# Mutating a minibinder against a bacterial NUDIX hydrolase

The target, a bacterial NUDIX hydrolase: MTPRLAVLAIVAREDQVLLVQRRNPPDAGKWGFPGGKVDFGETVFAAAERELLEETGVTARATQILGTHELILPEFHYFMVGVLCRYETGTPVAADDAMVARWVGLDALETLDLSADVAETARAACQVL

The starting minibinder: GLSYEEKKKLAVEKSKQYLKDKGIAENIESVEVKGFVAARGLLVLALKVKEKNKPDLYVVFLLTKSGEVLGAQQLSPFAAQFIDIFFDDIENQ

Co-folded model of the target and the binder:
């Protein structure tokens, strides 16, 4: 067994972040950041950019890591990386497992059913701009 | 053996008891299953745990098929955003 890597693609512009609404359980209908596993031979920055494009059709440039966490249990080892990305081009269109992809303003986050700590992550991302 | 749903129920009940026994969450109001997989002869469960007047907890458990908790790790709210990715990865291994 080897440690595995996962990323979130956290795209911010002005006071907005790009969120996707999940199609599949357990968080069906909830909103969160695009993300996925890092492929072999891929940087965490490249993985974030790729997952973003695959899930939303948006092109953005990864610029920095916002946070990291480890999950370590018997038989399981993950390193999890939140990657800040700067929007470049594209209009969000949901693809893959997402129902909707949308720019969401910080002032509108409370109107959405969010998965986990999306609001705090969104605020942090917009402040780094 | 037990069905998928029966395994999930067992994992939930054993994990709740584990949290109480360890003093991590003594007065659980409710739990929400954030992920569950039976894989490699083990059960993996993620719970969102609500206690009265406390912040919600996210915990990932590893259990034997009989419900013995082999390990548990609390996730920060930030790390909880990865639960779907984690379980999808386990299922596709």
């Amino acid at each position: 067994m080897t440690p595995r890597l996962a990323v979130l693609a956290i795209v911010a512009r002005e006071d907005q972040v790009l969120l996707v609404q999940r199609r599949n359980p357990p968080d069906a209908g909830k909103w969160g950041f695009p993300g996925g596993k890092v492929d072999f031979g891929e940087t965490v920055f490249a993985a974030a950019e790729r997952e973003l494009l695959e899930e939303t059709g948006v092109t953005a440039r990864a610029t920095q890591i916002l946070g990291t966490h480890e999950l370590i249990l018997p038989e399981f080892h993950y390193f999890m990386v939140g990657v800040l990305c700067r929007y470049e081009t594209g209009t969000p269109v949901a693809a893959d497992d997402a129902m909707v992809a949308r720019w969401v303003g910080l002032d509108a986050l409370e109107t959405l059913d969010l998965s986990a700590d999306v609001a705090e992550t969104a605020r942090a991302a917009c402040q780094v701009l | 053996g037990l069905s998928y749903e029966e395994k999930k129920k067992l994992a939930v009940e054993k994990s709740k008891q584990y949290l109480k026994d360890k003093g991590i969450a003594e007065n659980i109001e409710s739990v929400e299953v954030k992920g569950f997989v039976a894989a490699r002869g083990l059960l993996v469960l993620a719970l969102k745990v609500k206690e009265k007047n406390k912040p919600d907890l996210y915990v990932v458990f590893l259990l034997t098929k009989s419900g013995e908790v082999l390990g548990a790790q609390q996730l920060s709210p930030f790390a909880a955003q990865f639960i779907d990715i984690f379980f999808d990865d386990i299922e596709n291994q």

All structures and binding effects here are computational predictions, not experimental measurements.

## R40→K

Swapping binder R40 for lysine is predicted to leave binding about the same. The arginine sits in a loop and only grazes target M1, E75 and F76, while the lysine makes no lasting contact, so there seems to be little to lose. The starting sequence remains the working design.

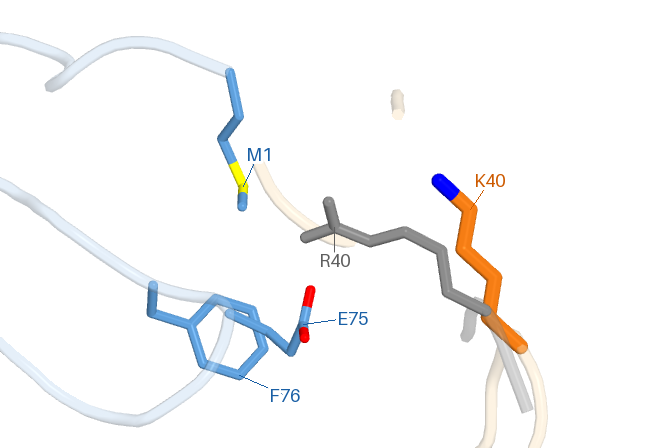
Binder R40→K beside target M1, E75 and F76, with the old side chain in gray, the new one in orange and target residues in blue. Each close-up shows one of several predicted models, with close polar atoms joined by dashes; the text counts only contacts that most of the models share.

## F78→N

F78→N, in the binder's second helix, is predicted to weaken binding greatly. The phenylalanine lies against target G67 and G82, and the mutant cannot be placed on the target with confidence. Glycines have no side chain, so these strand residues probably offer a flat patch that suits an aromatic ring much better than a small polar amide. F78 stays.

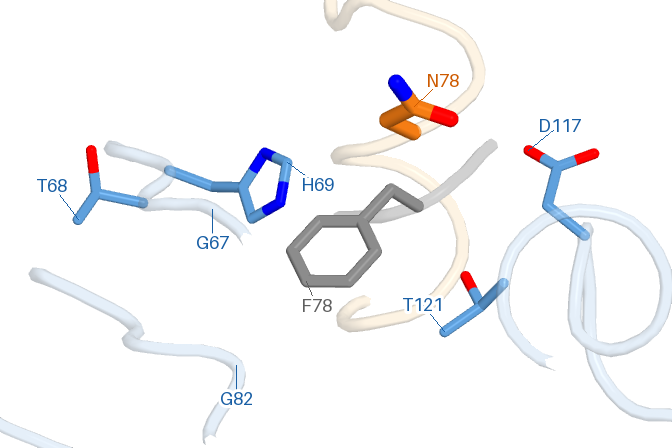
Binder F78→N with target G67, T68, H69, G82, D117 and T121.

## F82→H

A turn along the same helix, F82→H also sharply weakens predicted binding. The phenylalanine nestles among target A6, V7, L8, M80 and V81, all nonpolar. Histidine keeps L8 but trades the rest for hydrogen bonds to target R22 and the backbone of F33. Those bonds apparently cannot repay the lost hydrophobic packing, and the mutant is dropped.

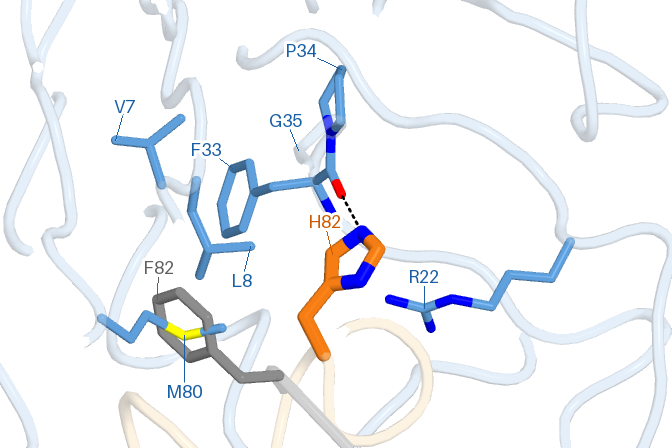
Binder F82→H among target V7, L8, R22, F33, P34, G35 and M80.

## Q73→R/P77→H

Together, Q73→R and P77→H make little difference to predicted binding. On the binder's fourth strand, Q73 hydrogen-bonds to the backbone of target E70 and I72 and touches L71. Arginine gives up those bonds but lies along both L71 and L73, which may compensate. In the second helix, histidine meets target D117 just as proline does. Neither mutation is kept.

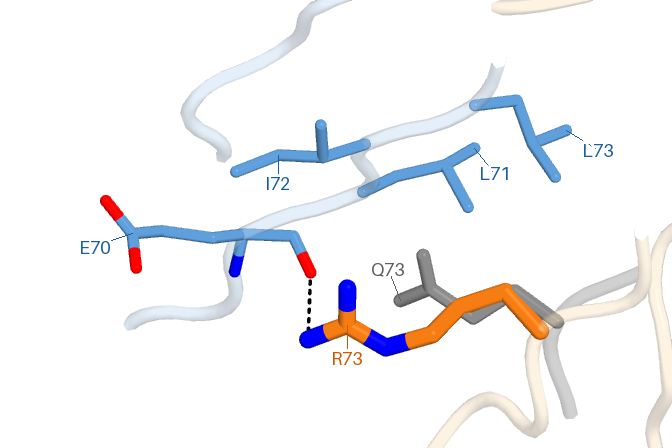
Binder Q73→R alongside target E70, L71, I72 and L73.

## A80→E/I90→L

Predicted binding holds steady with A80→E/I90→L, both in the binder's second helix. Glutamate reaches target A116, which alanine only skims, and leucine takes over isoleucine's contact with target F76. Nearby, binder F86 loses touch with that same ring. These look like minor adjustments, and the working design is unchanged.

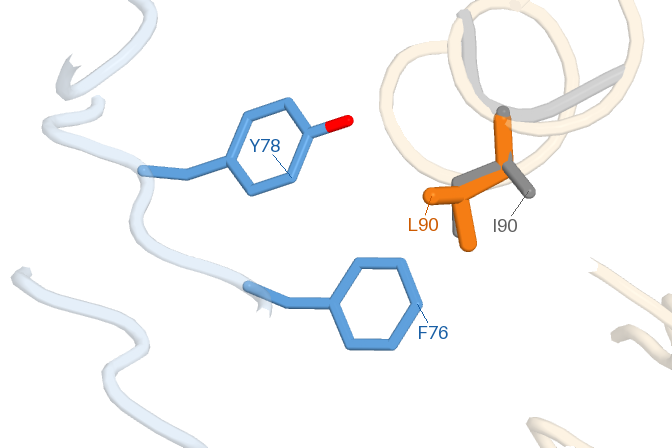
Binder I90→L next to target F76 and Y78.

## F78→N/I90→V

Combining F78→N with I90→V is predicted to weaken binding severely. In the working design, F78 covers target G67 and G82 while I90 leans on target F76. The mutant has no reliable placement from which to read new contacts. Since F78→N is so damaging alone, it probably accounts for the result, which says little about valine. Both mutations are discarded.

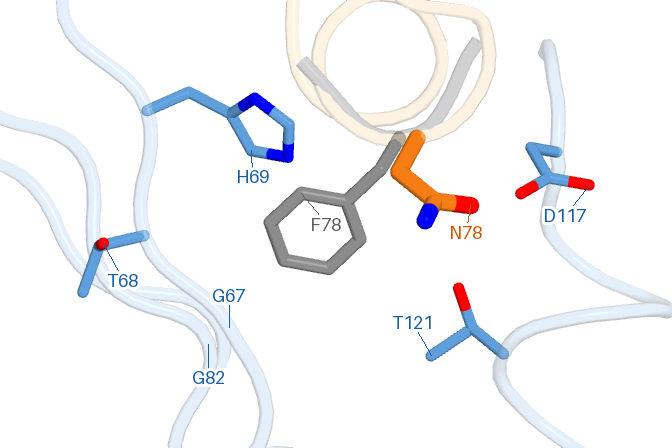
Binder F78→N, with the mutant overlaid on the working design's pose, near target G67, T68, H69, G82, D117 and T121.

## A79→L

A79→L, in the binder's second helix, brings a large weakening of predicted binding. Alanine rests against target H69. Leucine keeps that contact and adds target M80, which binder F86 now touches too, so the contacts do not explain the loss. One possibility is that the helix has room for only a small side chain here. The alanine stays.

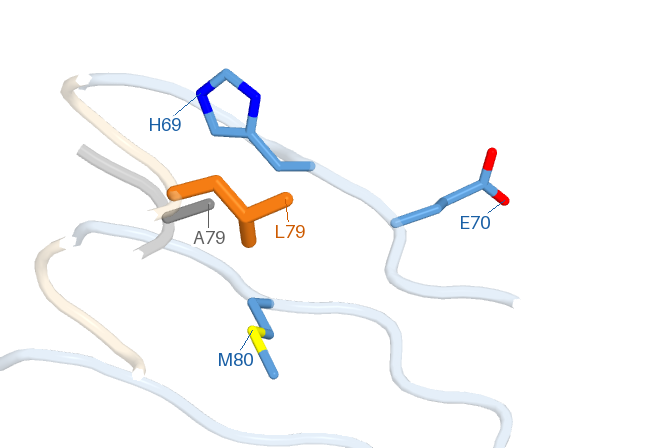
Binder A79→L facing target H69, E70 and M80.

## D84→L

Replacing binder D84 with leucine has no appreciable predicted effect on binding. The aspartate, on the second helix, sits close to another negative charge, target D27. Leucine removes that pairing and touches target R22, P26 and D27, while binder K34 gains a hydrogen bond to the backbone of target S115. The exchange looks favorable, but perhaps the repulsion costs little to begin with. It is not carried forward.

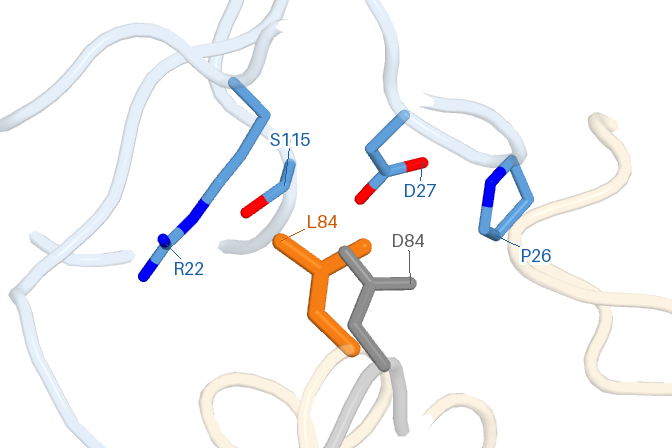
Binder D84→L with target R22, P26, D27 and S115.

## E32→N/V60→A

E32→N/V60→A is predicted to weaken binding. On the binder's first strand, E32 forms a salt bridge with target K30, although it also lies near the like-charged D27. Asparagine engages neither. On the third strand, V60 presses against target L73, whereas alanine hardly reaches L71 or L73. The lost salt bridge, the thinner packing or both could be responsible, and the pair is set aside.

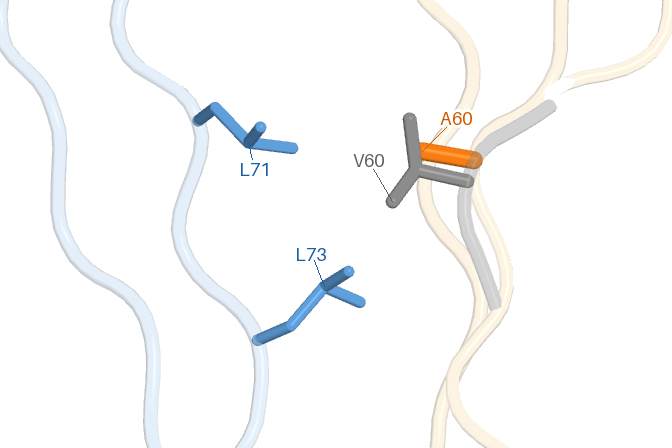
Binder V60→A opposite target L71 and L73.

## S76→P/D84→P

S76→P/D84→P is predicted to strengthen binding and becomes the working design. In the loop before the binder's second helix, P76 settles against target H69, which serine only brushes. P84 touches target R22 and removes the negative charge beside D27. Binder K34 again bonds to the backbone of target S115, and binder Q81 picks up target A116.

Charge relief alone is an unlikely explanation, because D84→L provides it without benefit. Proline restricts the backbone and may favor the bound shape, but neither mutation is tested separately, so the credit belongs to the pair.

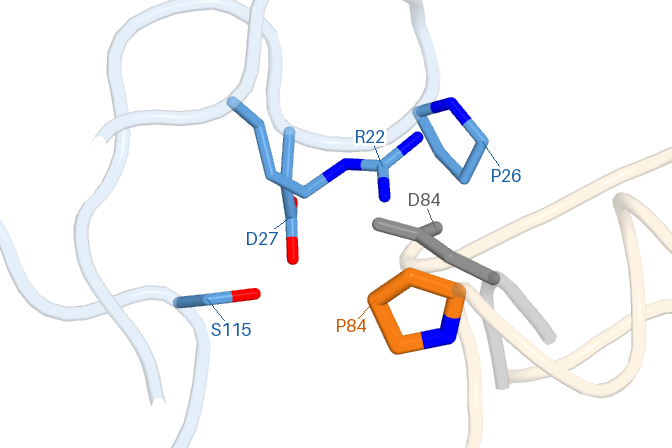
Binder D84→P near target R22, P26, D27 and S115.

## D89→N

Predicted binding weakens when binder D89 becomes asparagine. Near the end of the second helix, the aspartate makes salt bridges with target R4 and K37 and a hydrogen bond with target Y78. Asparagine merely rests against K37. The two side chains are nearly the same size, which points to the negative charge as the useful feature. D89 is retained.

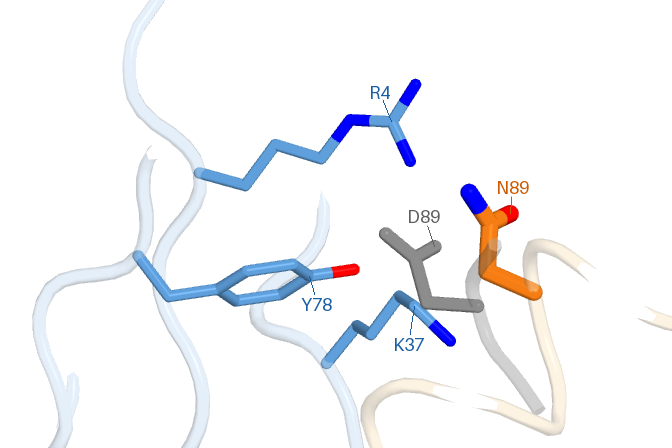
Binder D89→N with target R4, K37 and Y78.

## Q73→K

With Q73→K, predicted binding is essentially unchanged. In the working design, the glutamine hydrogen-bonds to target H69 and to the backbone of E70 and I72. Lysine loses these bonds, keeps the contact with target L71 and adds L73. As with arginine, a long side chain lying across the leucines seems a fair trade for the polar contacts. The working design keeps Q73.

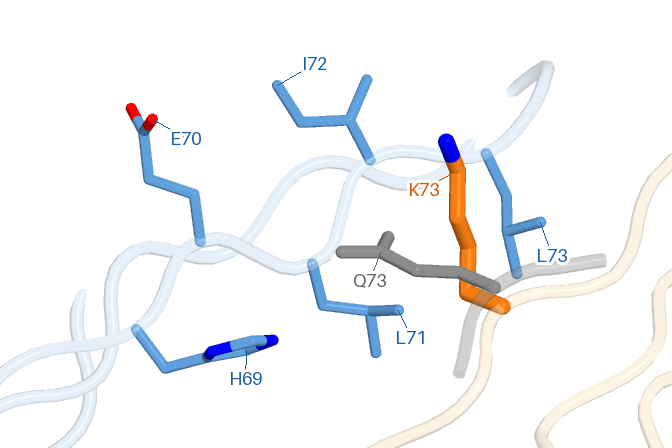
Binder Q73→K along target H69, E70, L71, I72 and L73.

## L70→V/F82→L

The L70→V/F82→L mutant weakens predicted binding. Binder position 70, on the fourth strand, makes only glancing contact with target P74 with either side chain. At position 82, leucine keeps target M80 and gains L71 but no longer reaches A6, V7, L8 or V81. An underfilled pocket is the likelier cause, though a contribution from L70→V cannot be excluded. Neither is adopted.

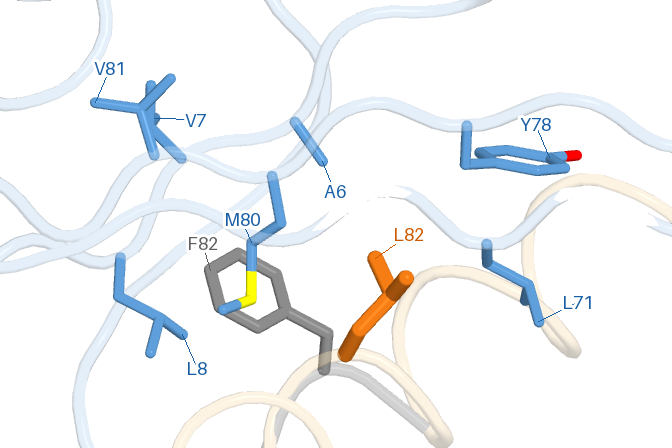
Binder F82→L amid target A6, V7, L8, L71, Y78, M80 and V81.

## F86→I

F86→I, in the binder's second helix, strengthens predicted binding and joins the working design. Phenylalanine contacts target L71, F76 and Y78; isoleucine keeps L71 and Y78 and exchanges F76 for M80. Binder V60 now reaches target L71, and binder I90 reaches target Y78, although binder P77 and Q81 let go of target D117 and A116, respectively. The compact, branched side chain may let the neighboring nonpolar surfaces fit more closely.

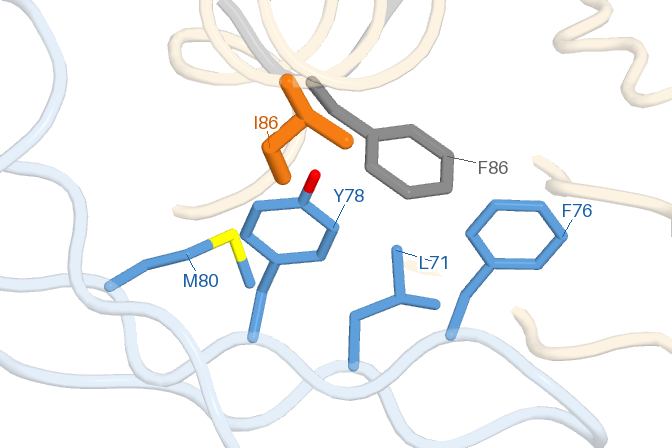
Binder F86→I against target L71, F76, Y78 and M80.

## Q81→I/F82→W

Q81→I/F82→W is predicted to weaken binding by a wide margin. Isoleucine at binder position 81 adds contacts with target F33 and D117 but cannot make glutamine's hydrogen bond to T121. Tryptophan keeps target L8, M80 and V81 and adds G82, yet loses A6 and V7. Farther away, the salt bridge from binder K34 to target D27 disappears. An oversized ring or the missing hydrogen bond could each unsettle the helix, and their effects cannot be separated. The mutant is rejected.

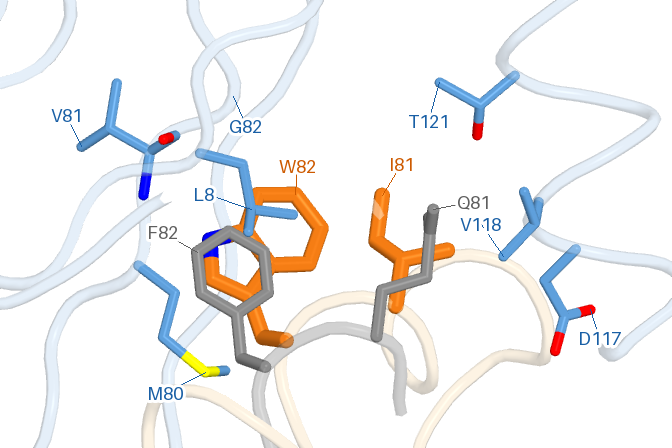
Binder Q81→I/F82→W with target L8, M80, V81, G82, D117, V118 and T121.

## L62→V

Shortening binder L62 to valine is predicted to strengthen binding, and the mutation is kept. From the third strand, leucine touches target P74 and F76, while valine touches L73 and F76. Binder A39 also gains contact with target F76, binder Q73 with target L73, and binder P77 with target D117. The smaller side chain plausibly lets the binder's sheet sit more snugly, despite the loss of its K34 hydrogen bond to target S115.

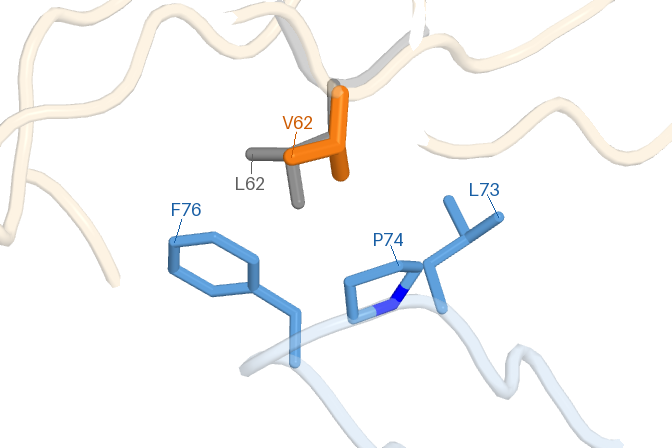
Binder L62→V beside target L73, P74 and F76.

## S76→P/D84→P/F86→I/L62→V

The best design in the series carries S76→P/D84→P/F86→I/L62→V. Together these mutations are predicted to strengthen binding greatly over the starting minibinder, and the interface is modelled with confidence.

Its sequence: GLSYEEKKKLAVEKSKQYLKDKGIAENIESVEVKGFVAARGLLVLALKVKEKNKPDLYVVFVLTKSGEVLGAQQLPPFAAQFIPIIFDDIENQ

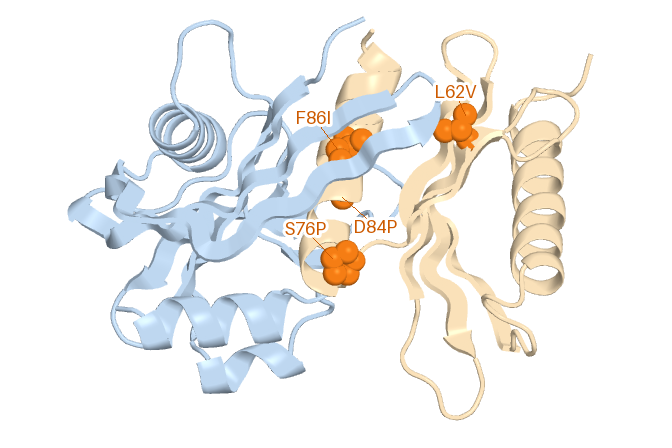
The whole final complex, with the target in pale blue, the binder in pale orange and the mutated binder side chains V62, P76, P84 and I86 as orange spheres.

## What this target wants from a binder

The predictions favor a second helix with a closely fitted, mostly nonpolar face. Phenylalanine suits binder position 78, over target G67, and position 82, in the pocket formed by target A6, V7, L8, M80 and V81. Position 79 does best as a small alanine, and position 89 as a negatively charged residue facing target R4 and K37. Prolines at binder positions 76 and 84 are favored as a pair.

Around target L71, L73, F76 and Y78, compact branched side chains fare well: isoleucine at binder position 86 and valine at 62. Binder E32, V60 and Q81 are worth keeping, although each is changed only alongside another residue. Binder positions 40, 73, 77 and 80 tolerate the substitutions tried, and 90 accepts leucine.

The predictions argue against polar replacements for binder F78 or F82, extra bulk at 79 and a neutral amide at 89. Mutants that shrink or enlarge F82 also lose ground. Added contacts do not reliably strengthen predicted binding, so each side chain should be matched to the size and chemistry of the patch it faces.